Designing a minibinder against a ComF family protein

How can a small protein cover a hydrophobic patch that is ringed by negative charge? This site on the ComF family protein from Boudabousia liubingyangii posed that problem, with tryptophan, leucine and valine lying among acidic side chains on a mostly helical surface. Burying nonpolar groups is generally favorable, but stripping water from a carboxylate is costly unless it receives a new partner.

Target sequence: MGVLSIQVAGRYVTPNRDFILAAKHDPTFSTQKYLASSAAVLAERIWPYLESLEPGFPLLVCPLPSKYRRRFGGQYVAGELAWYLAQELRALLEVDSHGILEVLPVELLRFRLWESGQAGQDGKARRRVRKMELISCVVSPNLLLVDDVITTGSTFRSAVSVFKTRGDFHFLGAALGGVRR

Starting binder sequence: SLARYSFNLPLSPSDEEVVEEILEAVERGNFRRAIRLVADSDMSAEALASLVVLVEKFGSRQALALARWVERLIKHRFDLDDEEVERLVREAE

Co-folded model of the target and the binder:
């Protein structure tokens, strides 16, 4: 029963949301500076929570899967953010490691292929959250889950439930932007 | 006080207090406190560059790592490139 602490980079939900939408629809949209800066903010906010992780293991920075594939354009914002966040966390851990051996950006999740066809079983269209699955072995109990946007947190909770089928883990969360009160 | 440290860029009185508190944390080996003080600070790029110079003088692995992290902070908070950060640090030396 791990407590999921989710940190966000942006103080202004709307500006981050516009950035995310532009990046998702345009593979040439310049994202590097904004994501690097946002990752630096996230690392500062996450760093105090690293003491809740299991020492003696790496921290796996796992982006949540994208509902949209990149074959026609756009960028995997969560994946890019995870990479920059790992770099920023490494810099902080060089100062004080919290017993964390290393920081690894790792894609561990994908959406299942057959989930999109379950509309309309009672004659009305229903929205369904696509189920996720693990795509590789999880070599550490320490997980930092990364997404571009958090609203209700349901996507993070769905990811957590998948990992819990494989063992006990320590979870942290990070997003570029969120609807926070 | 900062009088025992050598650096070139002037600091405001409030920045001097924060820098002194950070250096005291470094002297005691309390790098978690040092990071929090830097992260929560609103110091200018020039003040942070002076901090880099001062922290580097401690010479330990953790102090040098802290200096490298402060350089990254300058880069990201002030939207500078690596050459601009290097120039600021040189000016503070």
């Amino acid at each position: 029963m791990g407590v999921l602490s989710i940190q966000v980079a942006g103080r202004y939900v709307t500006p981050n949301r516009d950035f995310i939408l532009a990046a998702k629809h345009d593979p040439t949209f310049s994202t590097q500076k904004y994501l690097a800066s946002s990752a630096a903010v996230l690392a500062e906010r996450i760093w105090p929570y690293l003491e809740s992780l299991e020492p003696g293991f790496p921290l796996l920075v796992c982006p949540l899967p994208s509902k949209y594939r990149r074959r026609f354009g756009g960028q995997y914002v969560a994946g890019e953010l995870a990479w920059y966040l790992a770099q920023e966390l490494r810099a902080l851990l060089e100062v004080d490691s919290h017993g964390i051996l290393e920081v690894l950006p790792v894609e561990l999740l994908r959406f299942r292929l057959w989930e999109s066809g379950q509309a309309g079983q009672d004659g009305k269209a229903r929205r369904r959250v696509r189920k996720m699955e693990l795509i590789s072995c999880v070599v550490s109990p320490n997980l930092l889950l990364v997404d571009d946007v958090i609203t209700t947190g349901s996507t993070f909770r769905s990811a957590v439930s998948v990992f819990k089928t494989r063992g006990d883990f320590h979870f942290l969360g990070a997003a570029l932007g969120g609807v926070r009160r | 006080s900062l009088a025992r440290y050598s650096f070139n860029l002037p600091l405001s009185p409030s920045d001097e207090e924060v820098v002194e508190e950070i250096l005291e944390a470094v002297e005691r080996g309390n790098f978690r406190r040092a990071i929090r003080l830097v992260a929560d600070s609103d110091m200018s790029a020039e003040a942070l560059a002076s901090l880099v110079v001062l922290v580097e003088k401690f010479g330990s692995r953790q102090a040098l790592a802290l200096a490298r992290w402060v350089e990254r902070l300058i880069k990201h908070r002030f939207d500078l490139d690596d050459e601009e950060v290097e120039r600021l640090v040189r000016e503070a030396e």

All structures and changes in binding described here came from computer prediction, with nothing measured at the bench.

The 93-residue binder faced the target with its second and fourth helices. Its Phe31, Ile35, Ala65, Leu66 and Trp69 covered the patch formed by target Trp47, Leu92 and Val95. Around them, binder Arg32 formed salt bridges with target Glu51 and Asp96, binder Arg72 with target Glu88, and binder Arg77 with target Glu44. A script chose the mutations, all in the binder, and each candidate was built on and compared with the baseline, meaning the best design up to that point.

The first candidate, Q62N+D79G, ranked far worse than the starting design. Binder Gln62 in helix 4 had hydrogen-bonded to the backbone of target Val95, and binder Asp79, in a loop, had paired with target Lys33. The candidate could not be placed reliably on the target, so its new contacts were unknown. Glycine may have loosened the loop, but the effects of the two mutations could not be separated.

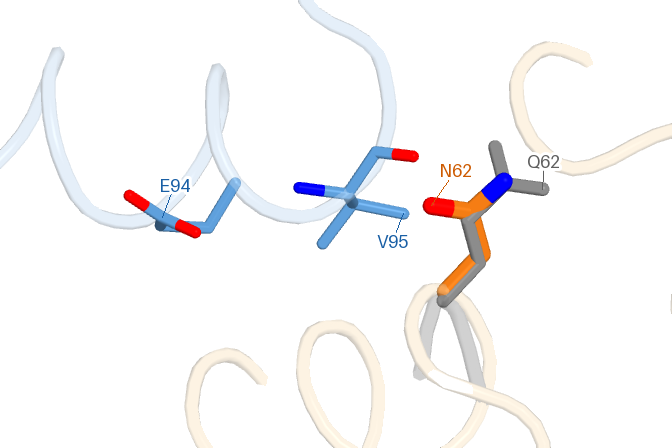
Q62N is overlaid on the earlier pose near target Glu94 and Val95, with the old side chain gray, the new one orange and target residues blue. Throughout, dashed lines are the polar contacts of just the one model drawn; the text counts only contacts that most of the models share.

R61A+A65M also ranked far worse. In helix 4, binder Arg61 had donated a hydrogen bond to the backbone of target Glu94, while binder Ala65 had rested against target Glu94 and Val95. No dependable complex emerged with the replacements. An alanine that close to the target may leave little room for methionine, although removing the arginine could also have mattered.

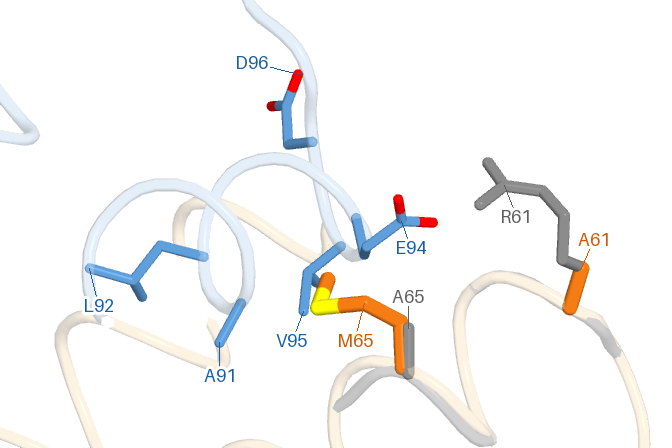
R61A+A65M is laid onto the earlier pose beside target Ala91, Leu92, Glu94, Val95 and Asp96.

With R36E+A39G, in helix 2, the design ranked far worse. Binder Arg36 had only grazed target Pro48, and binder Ala39 had leaned on target Glu44. The new binding arrangement was uncertain, but either mutation was a plausible culprit: glutamate brought negative charge toward an acidic surface, while glycine removed a packing methyl group and tends to destabilize helices.

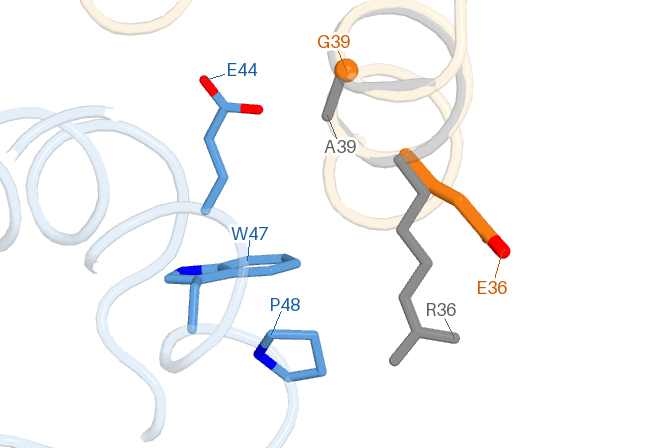
R36E+A39G is superimposed on the earlier pose with target Glu44, Trp47 and Pro48.

The helix 4 pair L66W+R77L ranked far worse than the baseline. Binder Leu66 had packed against target Val95, and binder Arg77 had offset the charge of target Glu44. With no trustworthy placement to inspect, one could only infer that tryptophan was too bulky, that leucine left the carboxylate without a partner, or both.

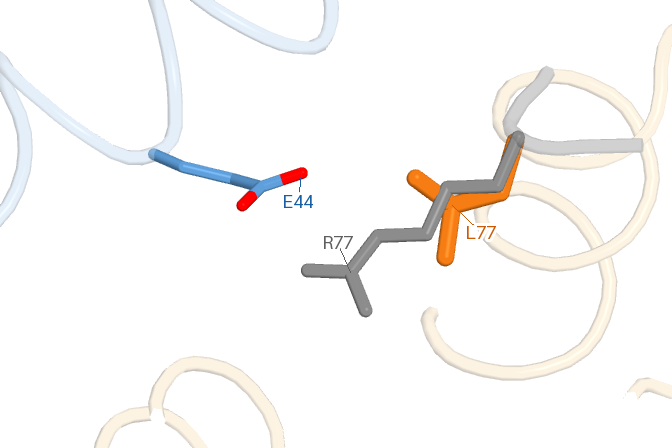
R77L is shown on the earlier pose next to target Glu44.

F31W+L73H ranked about the same, and the starting design remained the baseline. In helix 2, binder Trp31 lay against target Val95 as the phenylalanine had. In helix 4, binder His73 hydrogen-bonded to target Glu44, which the leucine had scarcely reached. Binder Trp69 gained packing against target Glu44, and binder Arg72 against target Ala91, but the binder lost its Arg77 salt bridge and its Gln62 hydrogen bond. The gains and losses may have canceled, which is why a new contact should be judged alongside its neighbors.

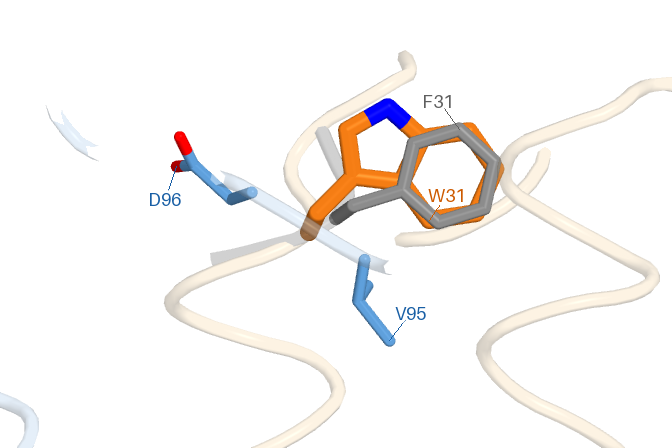
F31W appears beside target Val95 and Asp96.

Next came I35L+R61I, which ranked far worse. From helix 2, binder Ile35 had sat in the middle of the hydrophobic patch, touching target Trp47, Leu92 and Val95. The prediction gave no convincing complex for this candidate. Leucine has the same atoms as isoleucine but branches differently, so it may have fitted poorly, and isoleucine at position 61 could not supply the arginine's side-chain hydrogen bond.

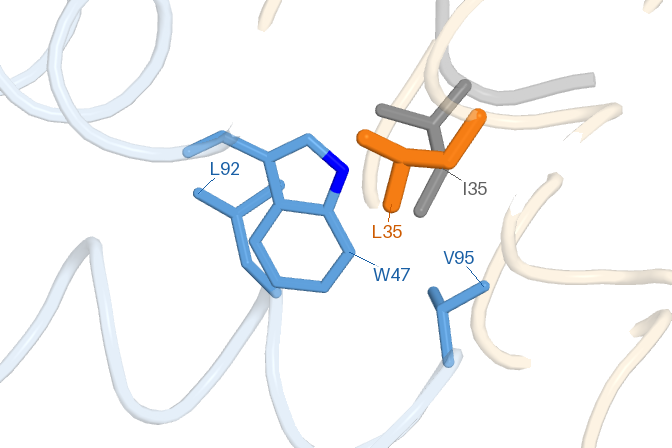
I35L is shown with target Trp47, Leu92 and Val95.

R61K+L73Y likewise ranked far worse. Lysine kept the positive charge near target Glu94 but lacked arginine's reach and hydrogen-bonding geometry. Tyrosine put a larger ring near target Glu44, where histidine had been tolerated. Either difference might have mattered, but the binder's position was too uncertain to tell.

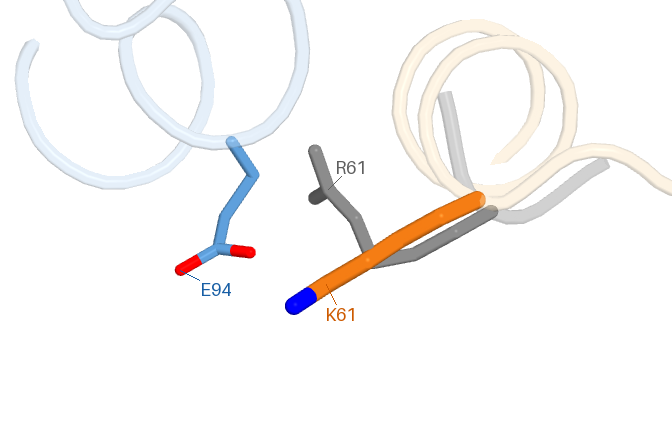
R61K is drawn next to target Glu94.

The single mutation D79F ranked better and became the baseline. This binder loop residue gave up its salt bridge with target Lys33 and instead packed against target Ser37, while binder His76 gained a backbone hydrogen bond with that same serine. Exposed salt bridges often contribute little because water competes for both partners, so a ring covering more surface was plausibly the better trade.

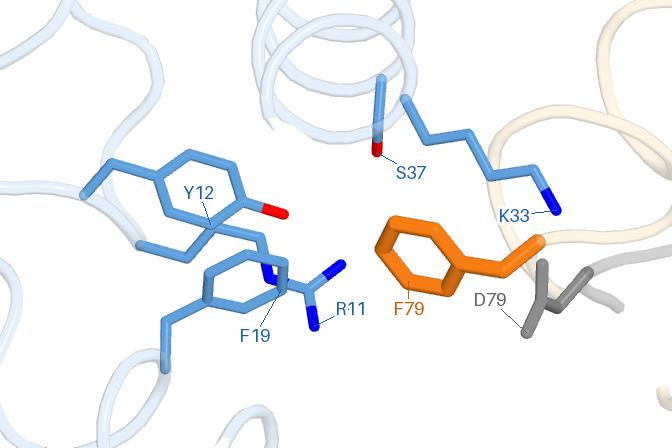
D79F is shown among target Arg11, Tyr12, Phe19, Lys33 and Ser37.

Built on that baseline, R72D ranked far worse. Binder Arg72 in helix 4 had formed a salt bridge with target Glu88, and with aspartate there the prediction no longer settled on a reliable complex. Because the mutation stood alone, the loss could be assigned to this position. The likely cause was the exchange of a long, attracting side chain for a short, repelling one.

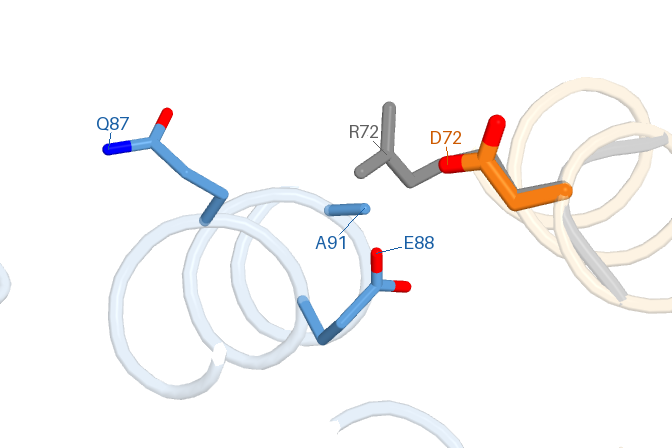
R72D is overlaid on the earlier pose near target Gln87, Glu88 and Ala91.

R32K+H76Y ranked far worse too. Besides its salt bridges, binder Arg32 in helix 2 had packed against target Asp96 and His98 and hydrogen-bonded to the latter. Binder His76 in helix 4 had nestled against target Ala36, Ser37 and Ala40 while hydrogen-bonding to target Glu88. The new contacts could not be read with confidence. Both original residues combined shape with polar bonding, so preserving only a charge or a ring may not have been enough.

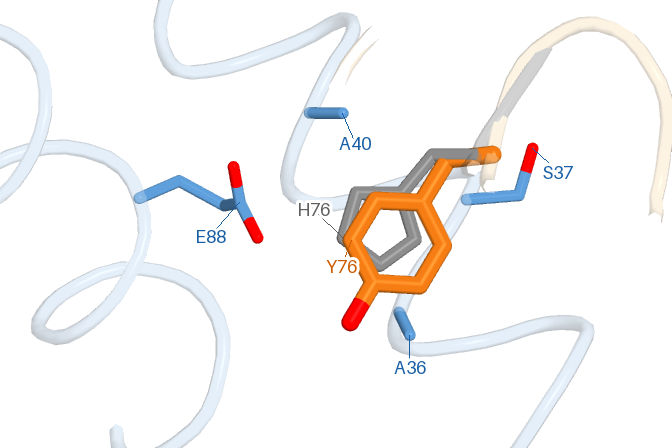
H76Y appears with target Ala36, Ser37, Ala40 and Glu88.

R33E+A39I ranked better, and both helix 2 mutations joined D79F in the baseline. Binder position 33 made no lasting contact with the target before or after. Binder Ile39 kept the alanine's packing against target Glu44 and extended to target Trp47, while binder Leu73 also settled against that glutamate. Fuller packing at the edge of the patch was the natural explanation, consistent with the earlier glycine result, although A39I was never tested alone.

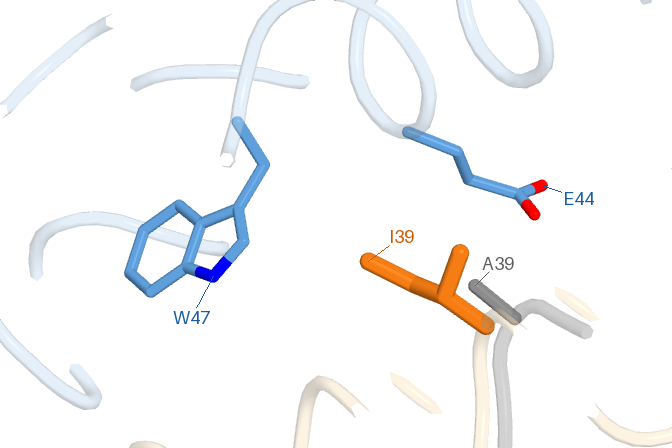
A39I is shown beside target Glu44 and Trp47.

The double charge reversal R61E+R72E ranked far worse. It put binder carboxylates where arginines had met the backbone of target Glu94 and the side chain of target Glu88, and it yielded no credible placement. Repulsion was the likely reason, in agreement with R72D, though each mutation's share was unknown.

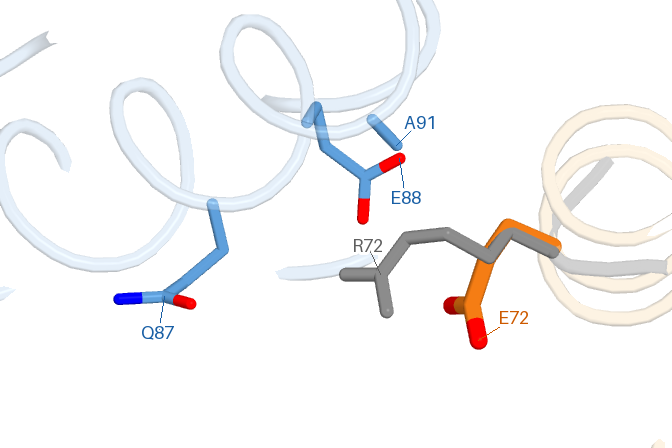
R72E is laid onto the earlier pose with target Gln87, Glu88 and Ala91.

Combining A65K+R77H gave a candidate that ranked far worse. Binder Lys65 still touched target Glu94 but lost the alanine's contact with target Val95, and binder His77 offered target Glu44 a hydrogen bond in place of a salt bridge. The binder's Arg61 hydrogen bond and Leu73 packing also disappeared. As with methionine, a long side chain at position 65 may have disturbed a close fit, even with a charge suited to the surface.

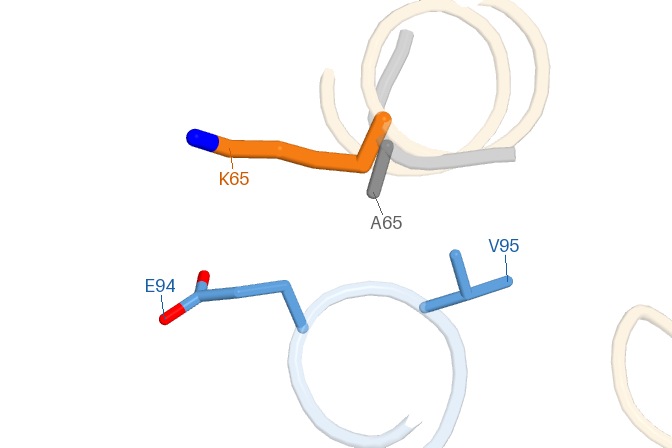
A65K is drawn with target Glu94 and Val95.

Q62K+D81E ranked better, and both mutations were carried forward. Binder Lys62 only brushed target Glu94 and Val95, and the hydrogen bonds from binder positions 61 and 62 to the target backbone were lost. In the loop, binder Glu81 formed a salt bridge with target Lys33, whereas the shorter aspartate had made no steady contact. The extra reach may have helped, as may a positive lysine near an acidic region, but the pair did not reveal which mattered more.

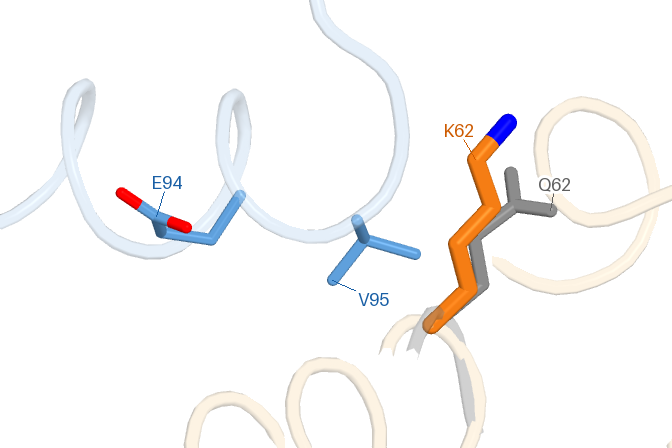
Q62K appears near target Glu94 and Val95.

A3S+S50T ranked about level with the baseline and was not kept. Neither binder position 3, in a loop, nor position 50, in helix 3, engaged the target consistently before or after, so little change was to be expected from these mild substitutions.

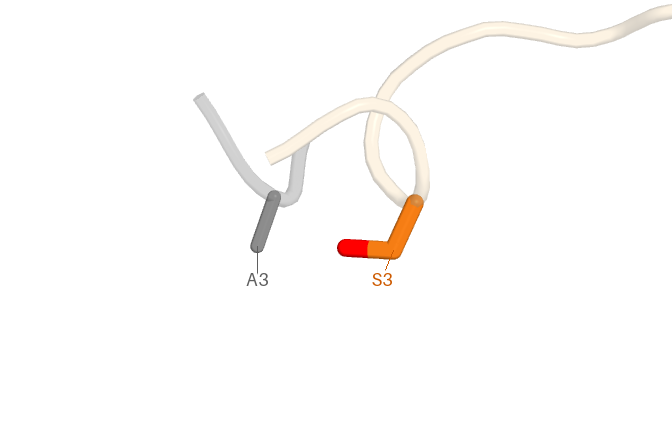
A3S is shown with the old binder laid onto the new pose and no target residue close enough to draw.

E81L ranked worse, leaving the baseline unchanged. Binder Glu81 had paired with target Lys33, whereas leucine found no stable contact. This isolated mutation suggested that the salt bridge was useful, and that a hydrophobic loop residue offers little without a surface to rest on.

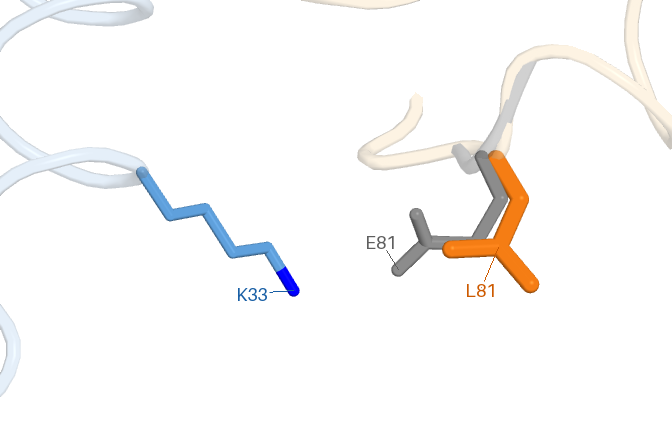
E81L is shown with target Lys33.

The best design overall carried R33E+A39I+Q62K+D79F+D81E. It ranked far better than the starting design, and its interface was predicted with confidence.

Final binder sequence: SLARYSFNLPLSPSDEEVVEEILEAVERGNFREAIRLVIDSDMSAEALASLVVLVEKFGSRKALALARWVERLIKHRFFLEDEEVERLVREAE

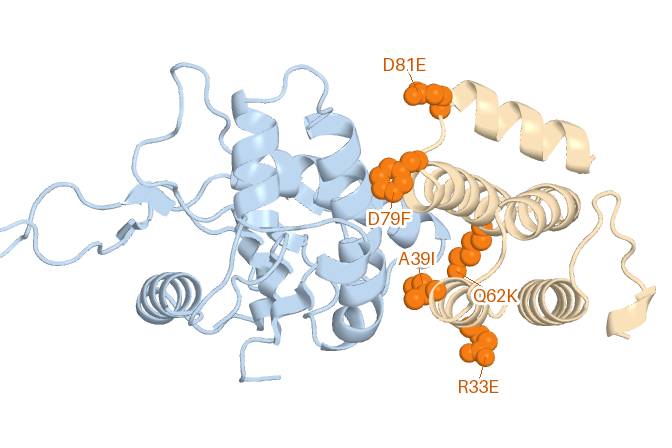
The whole final complex shows the target in pale blue and the binder in pale orange, with side chains that differ from the start as orange spheres.

Taken together, the predictions favored a closely fitted hydrophobic center over target Trp47, Leu92 and Val95, supplied by binder Phe31, Ile35, Ile39, Ala65, Leu66 and Trp69. Position 31 tolerated a larger aromatic ring, and position 39 did best with a branched hydrophobic side chain. Candidates that enlarged position 65 or 66, reshaped position 35 or introduced glycine ranked far worse, although each carried a second mutation.

Around that center, the predictions favored binder arginines at 32, 72 and 77, facing target Asp96, Glu88 and Glu44 respectively, with the clearest evidence at 72. They also favored keeping binder His76 for its mix of packing and hydrogen bonding. Every candidate that replaced binder Arg61 ranked far worse, but it was never mutated alone and the final contacts did not explain its value. In the binder loop, the preferred residues were an aromatic at 79 against target Ser37 and a glutamate at 81 reaching target Lys33. The clearest thing to avoid was an acidic side chain facing the target's acidic rim, above all opposite its Glu88.